The target is a bacterial nitrate reductase, possibly just one domain of it.

Target sequence: MASHALVLMCPPVHFAVDYVINPWMQGQLGQADRRRAVAQWQALRVVLAMHADIVEIAPEPGLPDMPFTANAGLVLGRTFVPSRFRHAERRGEEAAFSRWFEHEGFDVRALPGDSLFEGAGDALFDRAEPRLWVGYGHRTDLAAVSALARVLHVETIPLALADARFYHLDTCFCPLSRGHLLYFPAAFDAAARAAIEARVPASRRIVVEEADALAFACNAVNLGNVVVLNRAGATLRIALENAGYRVVETPLDEFLKAGGSAKCLTLRLDEVLPVSAGRLALVVS

Starting binder: MKRNKKQRKKLKNILKVYEDLKELYGIEPSEEMLELVEKARKILEEDEEYFKNFKDEGDISEIAAKLVNPLVYAMLDRGLDEEFFERLKKYGLI

A model of the two together, with the target as the first chain:
Amino acid sequence: MASHALVLMCPPVHFAVDYVINPWMQGQLGQADRRRAVAQWQALRVVLAMHADIVEIAPEPGLPDMPFTANAGLVLGRTFVPSRFRHAERRGEEAAFSRWFEHEGFDVRALPGDSLFEGAGDALFDRAEPRLWVGYGHRTDLAAVSALARVLHVETIPLALADARFYHLDTCFCPLSRGHLLYFPAAFDAAARAAIEARVPASRRIVVEEADALAFACNAVNLGNVVVLNRAGATLRIALENAGYRVVETPLDEFLKAGGSAKCLTLRLDEVLPVSAGRLALVVS
Amino acid sequence: MKRNKKQRKKLKNILKVYEDLKELYGIEPSEEMLELVEKARKILEEDEEYFKNFKDEGDISEIAAKLVNPLVYAMLDRGLDEEFFERLKKYGLI
């Protein structure tokens, strides 16, 4: 029986679409219904709290995207690697999150150099092997991939993101607790797809079709066998259930106007590396 | 492990919030809502053994999502926002 997960969230008290920095925000200036967004966020929080302890960072006026805590940075153990945002509109969040993580006793380790990095939106730990998948090309720089490997002492796998709609890795890619990968292959170039296929056996790949990818089904919070997401079509739900997961839908369409969904609204604080199945067998034998 | 006790308490609190807010908003429950409430009651009443075996953890999250979201939309339609969030806080859901 695993202990409760620990998840950082930020109430959307100041949430708005005040700028356009991703394709989802196009045509959405001033269109977010904050009262509805707060309600959807609270429903998400209640659902996640069934399996996780929720920790909140206070929202700050003038930082409307602060609820997207996935982009605060990347956590491993007690180390926090802060984001360096590509767009000036989000750079004020860097200090807010760094102060919070310092206050909470994390070892805050900025990436060396000038590489842009947008946190756990682009850097996602595998759940079967001790490695880190890193999407790059829209928000995170390729050079950040090797920098993360040096700071965290973890194997990193770069994945070029080939579709501007899927501007963060977590919008098209979700490692799952039983070793499956939920992902939209068309979001990647041929080399990235080959890198995925070389490492994730076909029996562990759960392919998301475009309609579900556009509904942010890959932007899911996985806690044990539970997969919490905005919406999944019947075929995808059946595939996840056959793989041993329970799909829980909670609508998040107000946040889709800003290009984020369930996973984007969370940051796991209890990140650890899995023990490799092959490595575990060697140690035990 | 205290995780099972926490999840059981959270499910019980979901039912309390649901009943309180259902009455506040005058909601006529759907057949699905009645089935989910009955399922939750059976989980809580029949045996703590359910929570010792986490092979189907998603039931409580699904119940939570399907009972809470209609109340969220009732609040959005009918107001009483402060009372809504006070109940969530009162029963430890926020």
């Amino acid at each position: 029986m695993a202990s409760h997960a620990l998840v950082l969230m930020c109430p959307p008290v100041h949430f708005a679409v005040d700028y356009v920095i991703n394709p989802w925000m196009q045509g959405q200036l001033g269109q977010a219904d904050r009262r509805r967004a707060v309600a959807q966020w609270q429903a998400l929080r209640v659902v996640l709290a069934m399996h996780a302890d929720i920790v909140e960072i206070a929202p700050e006026p003038g930082l409307p995207d602060m609820p997207f805590t996935a982009n605060a940075g990347l956590v491993l153990g007690r180390t926090f690697v802060p984001s360096r945002f590509r767009h000036a509109e989000r750079r004020g969040e860097e200090a807010a999150f760094s102060r919070w993580f310092e206050h909470e006793g994390f070892d805050v380790r900025a990436l060396p150099g000038d590489s842009l990095f947008e946190g756990a939106g682009d850097a996602l730990f595998d759940r079967a092997e001790p490695r880190l998948w890193v999407g790059y090309g829209h928000r995170t720089d390729l050079a950040a991939v090797s920098a993360l490997a040096r700071v965290l002492h973890v194997e990193t796998i770069p994945l070029a993101l080939a579709d501007a709609r899927f501007y963060h890795l977590d919008t098209c890619f979700c490692p799952l607790s039983r070793g499956h990968l939920l992902y939209f292959p068309a979001a990647f170039d041929a080399a990235a797809r080959a890198a995925i296929e070389a490492r994730v056996p076909a029996s562990r790949r759960i392919v998301v079709e475009e309609a579900d990818a556009l509904a942010f089904a890959c932007n899911a919070v996985n806690l044990g066998n539970v997969v919490v997401l905005n919406r999944a079509g019947a075929t995808l739900r059946i595939a996840l259930e056959n793989a041993g997961y329970r799909v829980v839908e909670t609508p998040l369409d107000e946040f889709l106007k800003a290009g984020g969904s369930a996973k984007c609204l969370t940051l796991r604080l209890d990140e650890v590396l899995p023990v490799s199945a092959g490595r575990l067998a060697l140690v035990v034998s | 492990m205290k995780r099972n006790k926490k999840q059981r308490k959270k499910l019980k609190n979901i039912l309390k919030v649901y009943e309180d807010l259902k009455e506040l908003y005058g909601i006529e429950p759907s057949e699905e809502m009645l089935e989910l409430v009955e399922k939750a009651r059976k989980i809580l009443e029949e045996d703590e053994e359910y929570f010792k075996n986490f092979k189907d953890e998603g039931d409580i999250s699904e119940i939570a999502a399907k009972l809470v979201n209609p109340l969220v939309y009732a609040m959005l339609d009918r107001g009483l926002d402060e009372e809504f969030f006070e109940r969530l806080k009162k029963y430890g859901l926020i």

Every structure here is computed, and every verdict on binding comes from those predicted interfaces, with nothing measured.

We begin with E57D and M75L in the binder, which are predicted to leave binding about as it is. E57 lies against the target's H51 and hydrogen-bonds to it through the backbone, whereas the shorter aspartate only grazes the target's N225. L75 loses the backbone hydrogen bond that M75 makes to the target's R35. Those links may be dispensable, or offset by new packing from the binder's Y73 and F85. The starting design remains the parent, the best so far, on which we build.

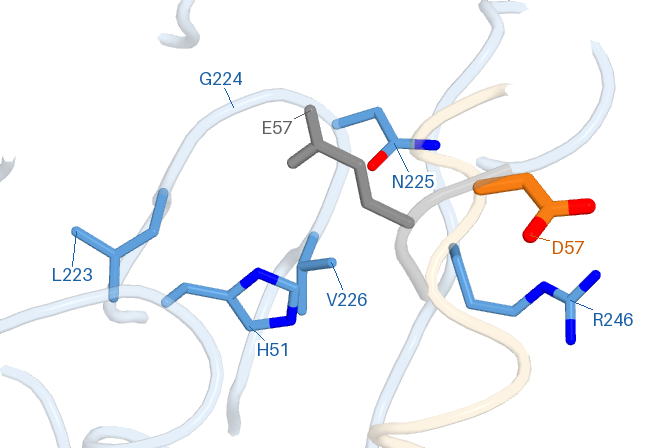
E57D near the target's H51 and N225, with the old side chain in gray, the new one in orange and target residues in blue. Each close-up shows one of several predicted models, with close polar atoms joined by dashes; only those that persist from model to model count as bonds in the text.

Here's the takeaway for R3K, Q7F and G58N: predicted binding deteriorates sharply. K3 lets go of the target's H4. In the binder's first helix, Q7 hydrogen-bonds to the target's H51 and M50 backbone, while phenylalanine only rests on M50. N58 adds packing against the target's N225, V226 and R246, so extra contact is evidently no guarantee of a gain.

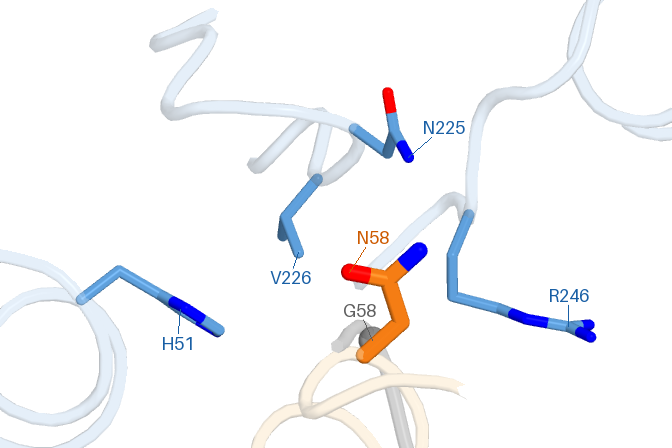
G58N beside the target's H51, N225, V226 and R246.

Next is the L11K and V72I variant, whose modelled binding is far weaker than the parent's. It has no reliable docked position. L11 sits at the edge of the target's M50, and V72, in the binder's fourth helix, rests on the target's A39. A charge replacing a possibly buried leucine, or extra bulk against that alanine, could be responsible.

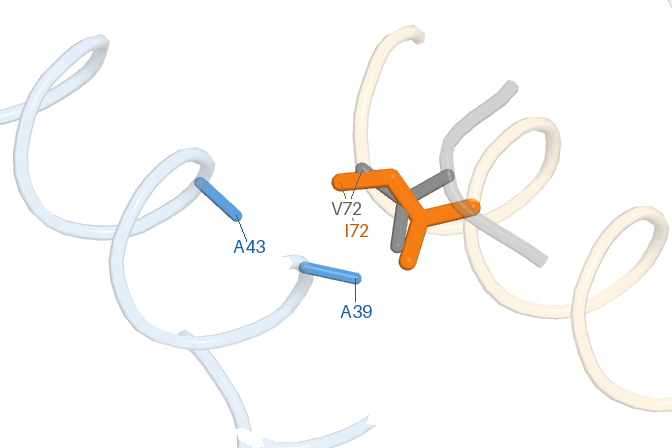
V72I with the target's A39 and A43.

Compared with the parent, the binder carrying Q7V, E62I and A65R shows a large loss of predicted affinity. Its placement is uncertain, so we reason from the parent. The changes remove the side chain of Q7, with its hydrogen bonds, and the salt bridge from E62 to the target's R246. They also put a long, charged residue where alanine just brushes the target's V47 and V248.

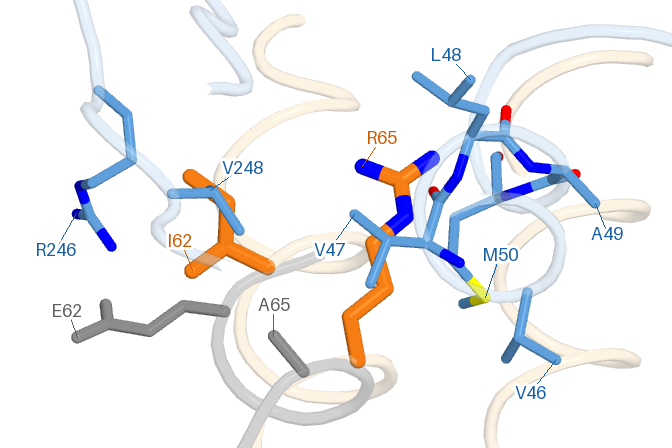
A65R and E62I laid onto the parent's pose, near the target's V47, M50, R246 and V248.

R3L and A64R are predicted to weaken binding greatly, and the model cannot settle on a complex. R3 touches the target's H4 from a loop, while A64 sits directly on the target's M50. Arginine plausibly finds too little room on that greasy surface, although it is not tested alone.

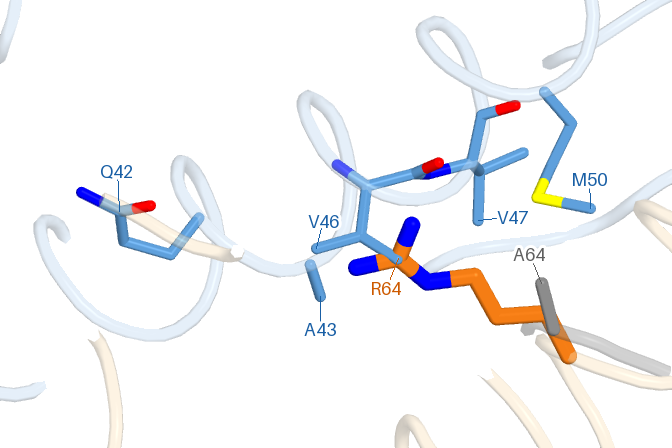
A64R laid onto the parent's pose, beside the target's V46, V47 and M50.

With R3N, E62D and D81W, computed binding falls steeply. N3 no longer holds the target's H4. D62 keeps the charge of glutamate but apparently lacks the reach to pair with the target's R246. W81 spreads over the target's V38, A39 and Q42, giving up the salt bridge to R35. The new packing seems a poor exchange for those charge pairs.

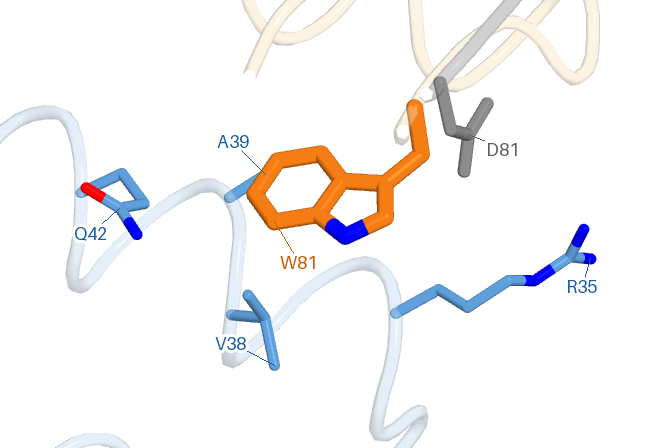
D81W among the target's R35, V38, A39 and Q42.

For the I60F and N69P variant, modelled binding is much weaker than the parent's. I60 nestles against the target's M50 and H51, but the larger phenylalanine finds no lasting contact. P69 gives up the hydrogen bond to the target's T250 and only skims P251. Proline also lacks a backbone NH, so it may distort the binder's fourth helix.

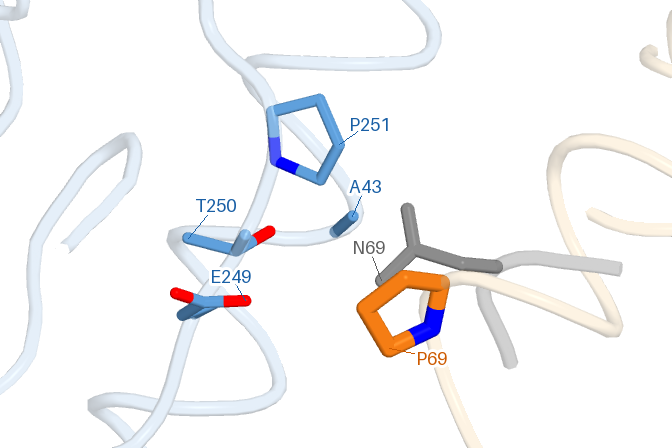
N69P near the target's E249, T250 and P251.

Relative to the parent, Q7N, N69Y and G79R bring a large drop in expected affinity. No trustworthy arrangement emerges. The changes shorten the residue that hydrogen-bonds to the target's H51, put a bulky ring in place of the partner of its T250, and bring a positive charge near its R35. Any of these could contribute.

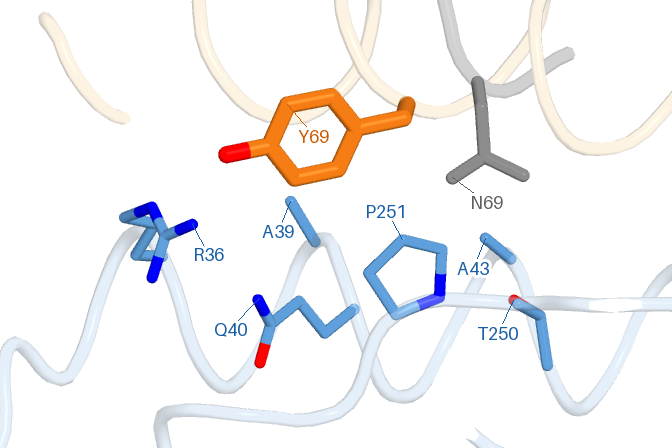
N69Y with the target's Q40, A43, T250 and P251.

S61K, L76D and F85T are predicted to weaken binding severely, again without a dependable pose. In the parent, the small S61 fits between the target's H51 and V248, hydrogen-bonding to the histidine, and lysine may be too long there. L76 covers the target's R35, R36 and A39, and F85 leans on its Q42. Aspartate might seem a match for arginines, but their stems also offer nonpolar surface, which leucine can cover.

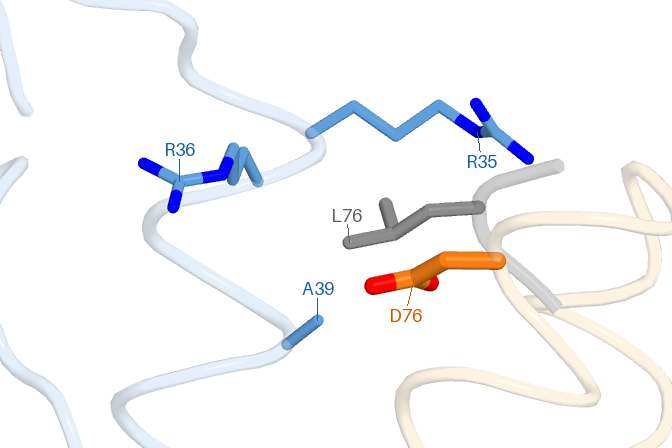
L76D laid onto the parent's pose, facing the target's R35, R36 and A39.

The takeaway for R3L, V68I and L93F is that predicted binding deteriorates badly. L3 leaves the target's H4, and I68 loses valine's seat on the target's A43. F93 gains packing on the target's V46 and M50, but the binder's K6 loses its salt bridge to the target's D53, and Q7 loses its hydrogen bonds. The added bulk may be shifting the first helix.

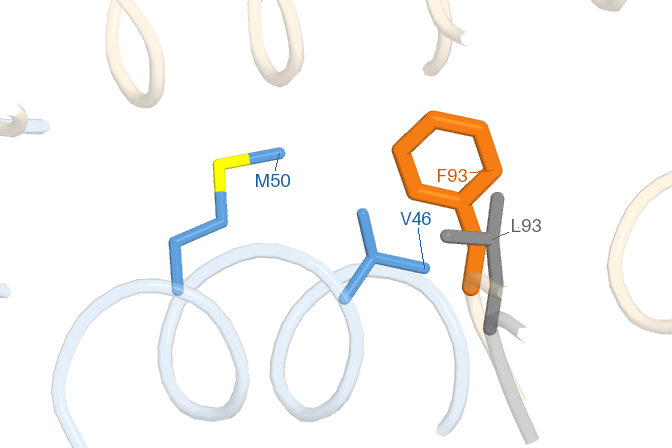
L93F against the target's V46 and M50.

Now consider the Q7L and F54E variant, whose computed binding is stronger than the parent's. L7 trades glutamine's hydrogen bonds for packing on the target's M50 and H51, a sensible match for a methionine and a flat ring. In a binder loop, F54 has no stable partner, whereas E54 forms a salt bridge with the target's R178 and a backbone hydrogen bond to its N225. Either change could carry the gain, and we take both forward as the new parent.

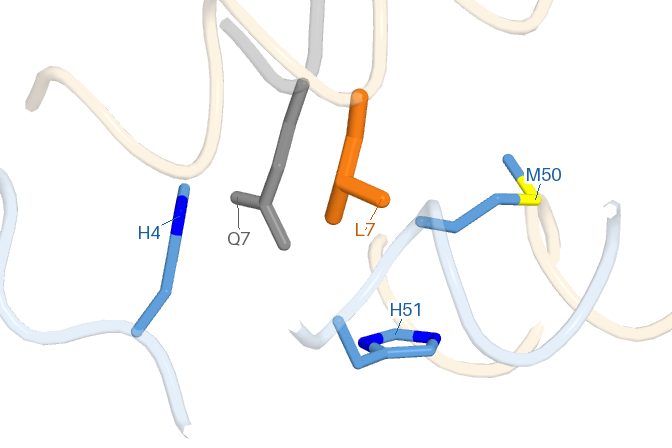
Q7L beside the target's H4, M50 and H51.

Against this parent, the binder carrying D59I and Y73M shows essentially no change in predicted affinity. I59 replaces a salt bridge to the target's R246 with packing on that same residue. M73 gives up tyrosine's hydrogen bond to the target's Q40 but lies against A39 and Q40. Nonpolar contact seems able to stand in for polar contact here. Neither change is kept.

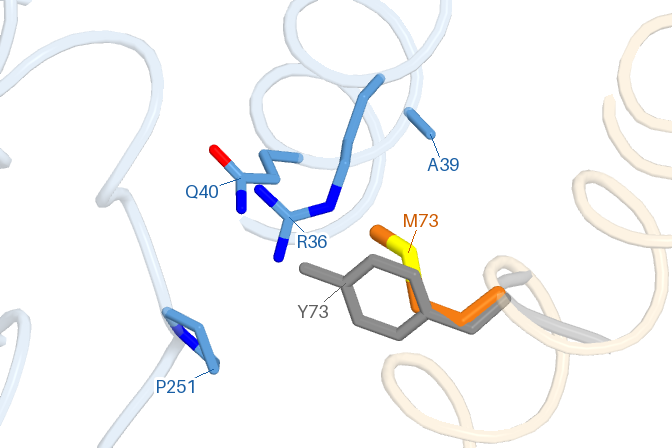
Y73M near the target's R36, A39 and Q40.

G58D and L93S are predicted to weaken binding considerably. D58 keeps the backbone hydrogen bond to the target's R246 and adds a hydrogen bond to N225, while S93 loses a light touch on the target's R45 and V46. Elsewhere, the binder's L7 slips off the target's H51. The contacts do not readily explain so large a drop, though both variants that replace G58 fare poorly.

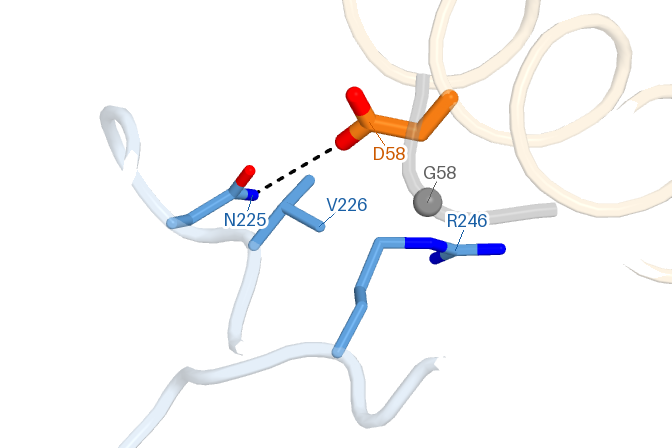
G58D with the target's N225, V226 and R246.

For K10L, G79E and D81M, modelled binding deteriorates sharply. The binder docks in a different way. L10 still touches the target's M50, as lysine does, but neither E79 nor M81 holds on to the target. The salt bridge from D81 to the target's R35 is gone, and it may help fix the binder's orientation.

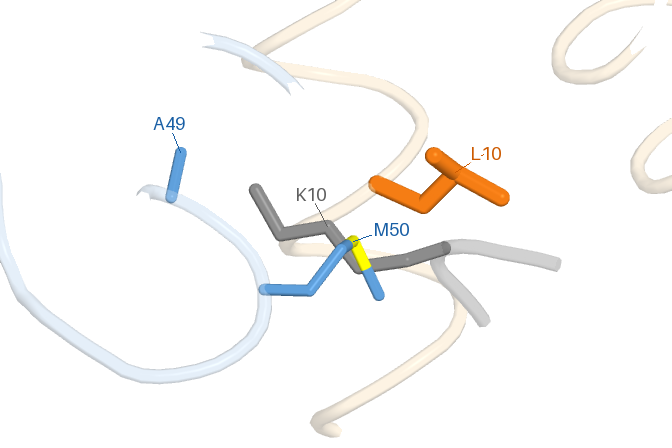
K10L next to the target's A49 and M50.

The E54L and S61T variant has predicted binding on par with the parent's. L54 loses glutamate's links to the target's R178 and N225. T61 keeps serine's hydrogen bond to the target's H51 and, with an extra methyl group, packs against M50, H51, V226 and V248. A loss and a gain may cancel, or both may be minor. The parent stays.

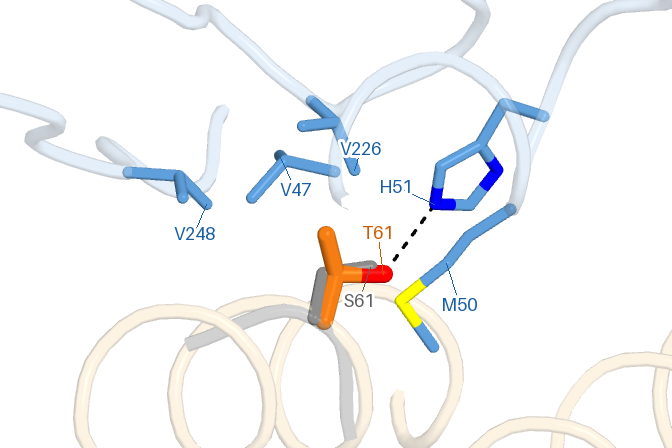
S61T among the target's M50, H51, V226 and V248.

Compared with the parent, E54L, V68D and N69S cause a large loss of computed affinity. There is no convincing docked structure. Since E54L was tolerated alongside S61T, suspicion falls on the other changes. D68 puts a charge where valine meets the target's A43, and serine may be too short to reach the target's T250.

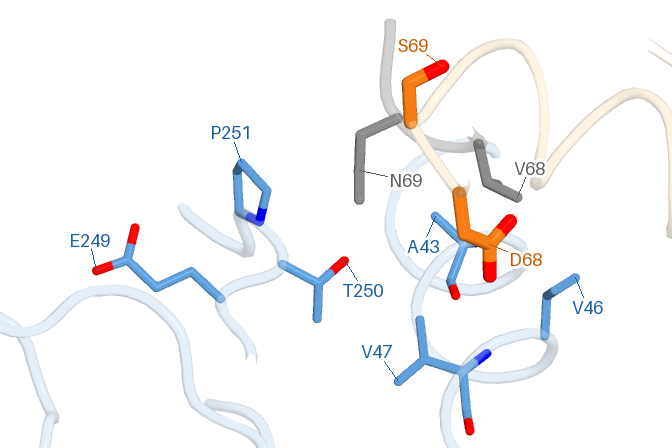
N69S and V68D laid onto the parent's pose, near the target's A43, V47 and T250.

D59I, S61T and V72A are predicted to strengthen binding. I59 again exchanges its salt bridge for packing on the target's R246, and the binder's D56 now engages the target's R246 and N225. T61 keeps the hydrogen bond to the target's H51 and packs on M50, H51 and V248. A72 withdraws from the target's A39, perhaps letting the helix settle. D59I and S61T each appeared earlier in neutral variants with other partners, so we cannot single out a cause. All three changes are kept.

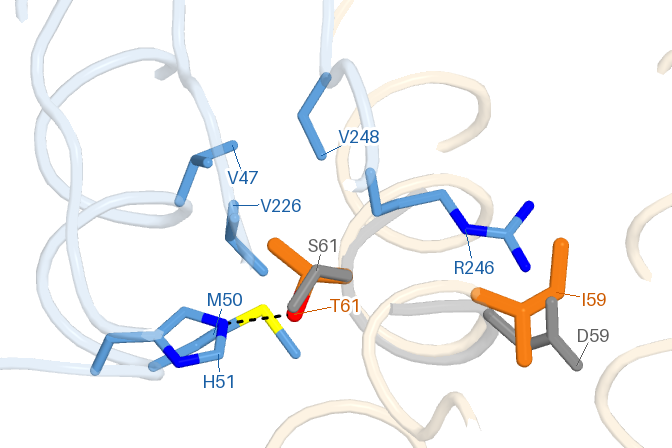
S61T and D59I with the target's M50, H51, R246 and V248.

That variant is the best overall. It carries Q7L, F54E, D59I, S61T and V72A, has a confidently modelled interface, and is predicted to bind better than the starting design.

Final binder: MKRNKKLRKKLKNILKVYEDLKELYGIEPSEEMLELVEKARKILEEDEEYFKNEKDEGIITEIAAKLVNPLAYAMLDRGLDEEFFERLKKYGLI

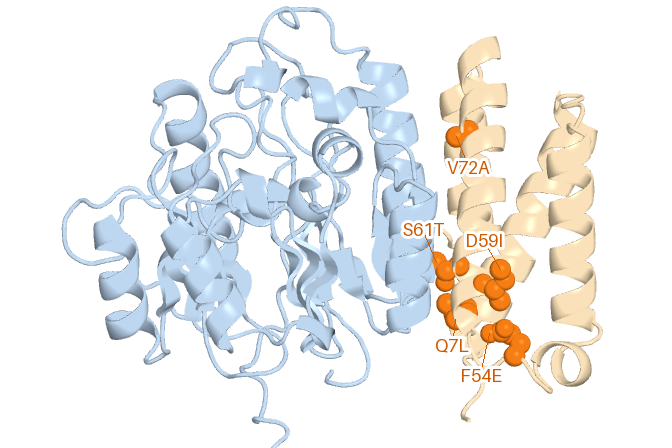
The final complex, with the target in pale blue, the binder in pale orange and the side chains that differ from the start as orange spheres.

So what does this target want? Since changes always come in groups, we are reading patterns. The predictions favor compact, largely nonpolar cover for the target's M50 and H51, with leucine at binder position 7, alanine at 64, and threonine at 61, which both packs and hydrogen-bonds. Along the same target helix, they favor valine at binder position 68, a small residue at 72, and hydrophobic side chains at 76 and 85.

Around that center, the predictions favor keeping the binder's K6 paired with the target's D53, E62 with R246, D81 with R35, and N69 with T250. Binder position 59 can be hydrophobic while neighboring acids serve the target's R246, and position 73 tolerates methionine. The salt bridge from the binder's E54 appears optional, as it is absent from the final model.

The predictions argue against long, charged residues at binder positions 61, 64 and 65, aspartate at 68 or 76, and replacing the binder's G58 or N69. Every variant that alters the binder's R3 or L93 also fares poorly, though the cause is unclear. Above all, they favor close fit with the charge pairs at 62 and 81 intact over added bulk.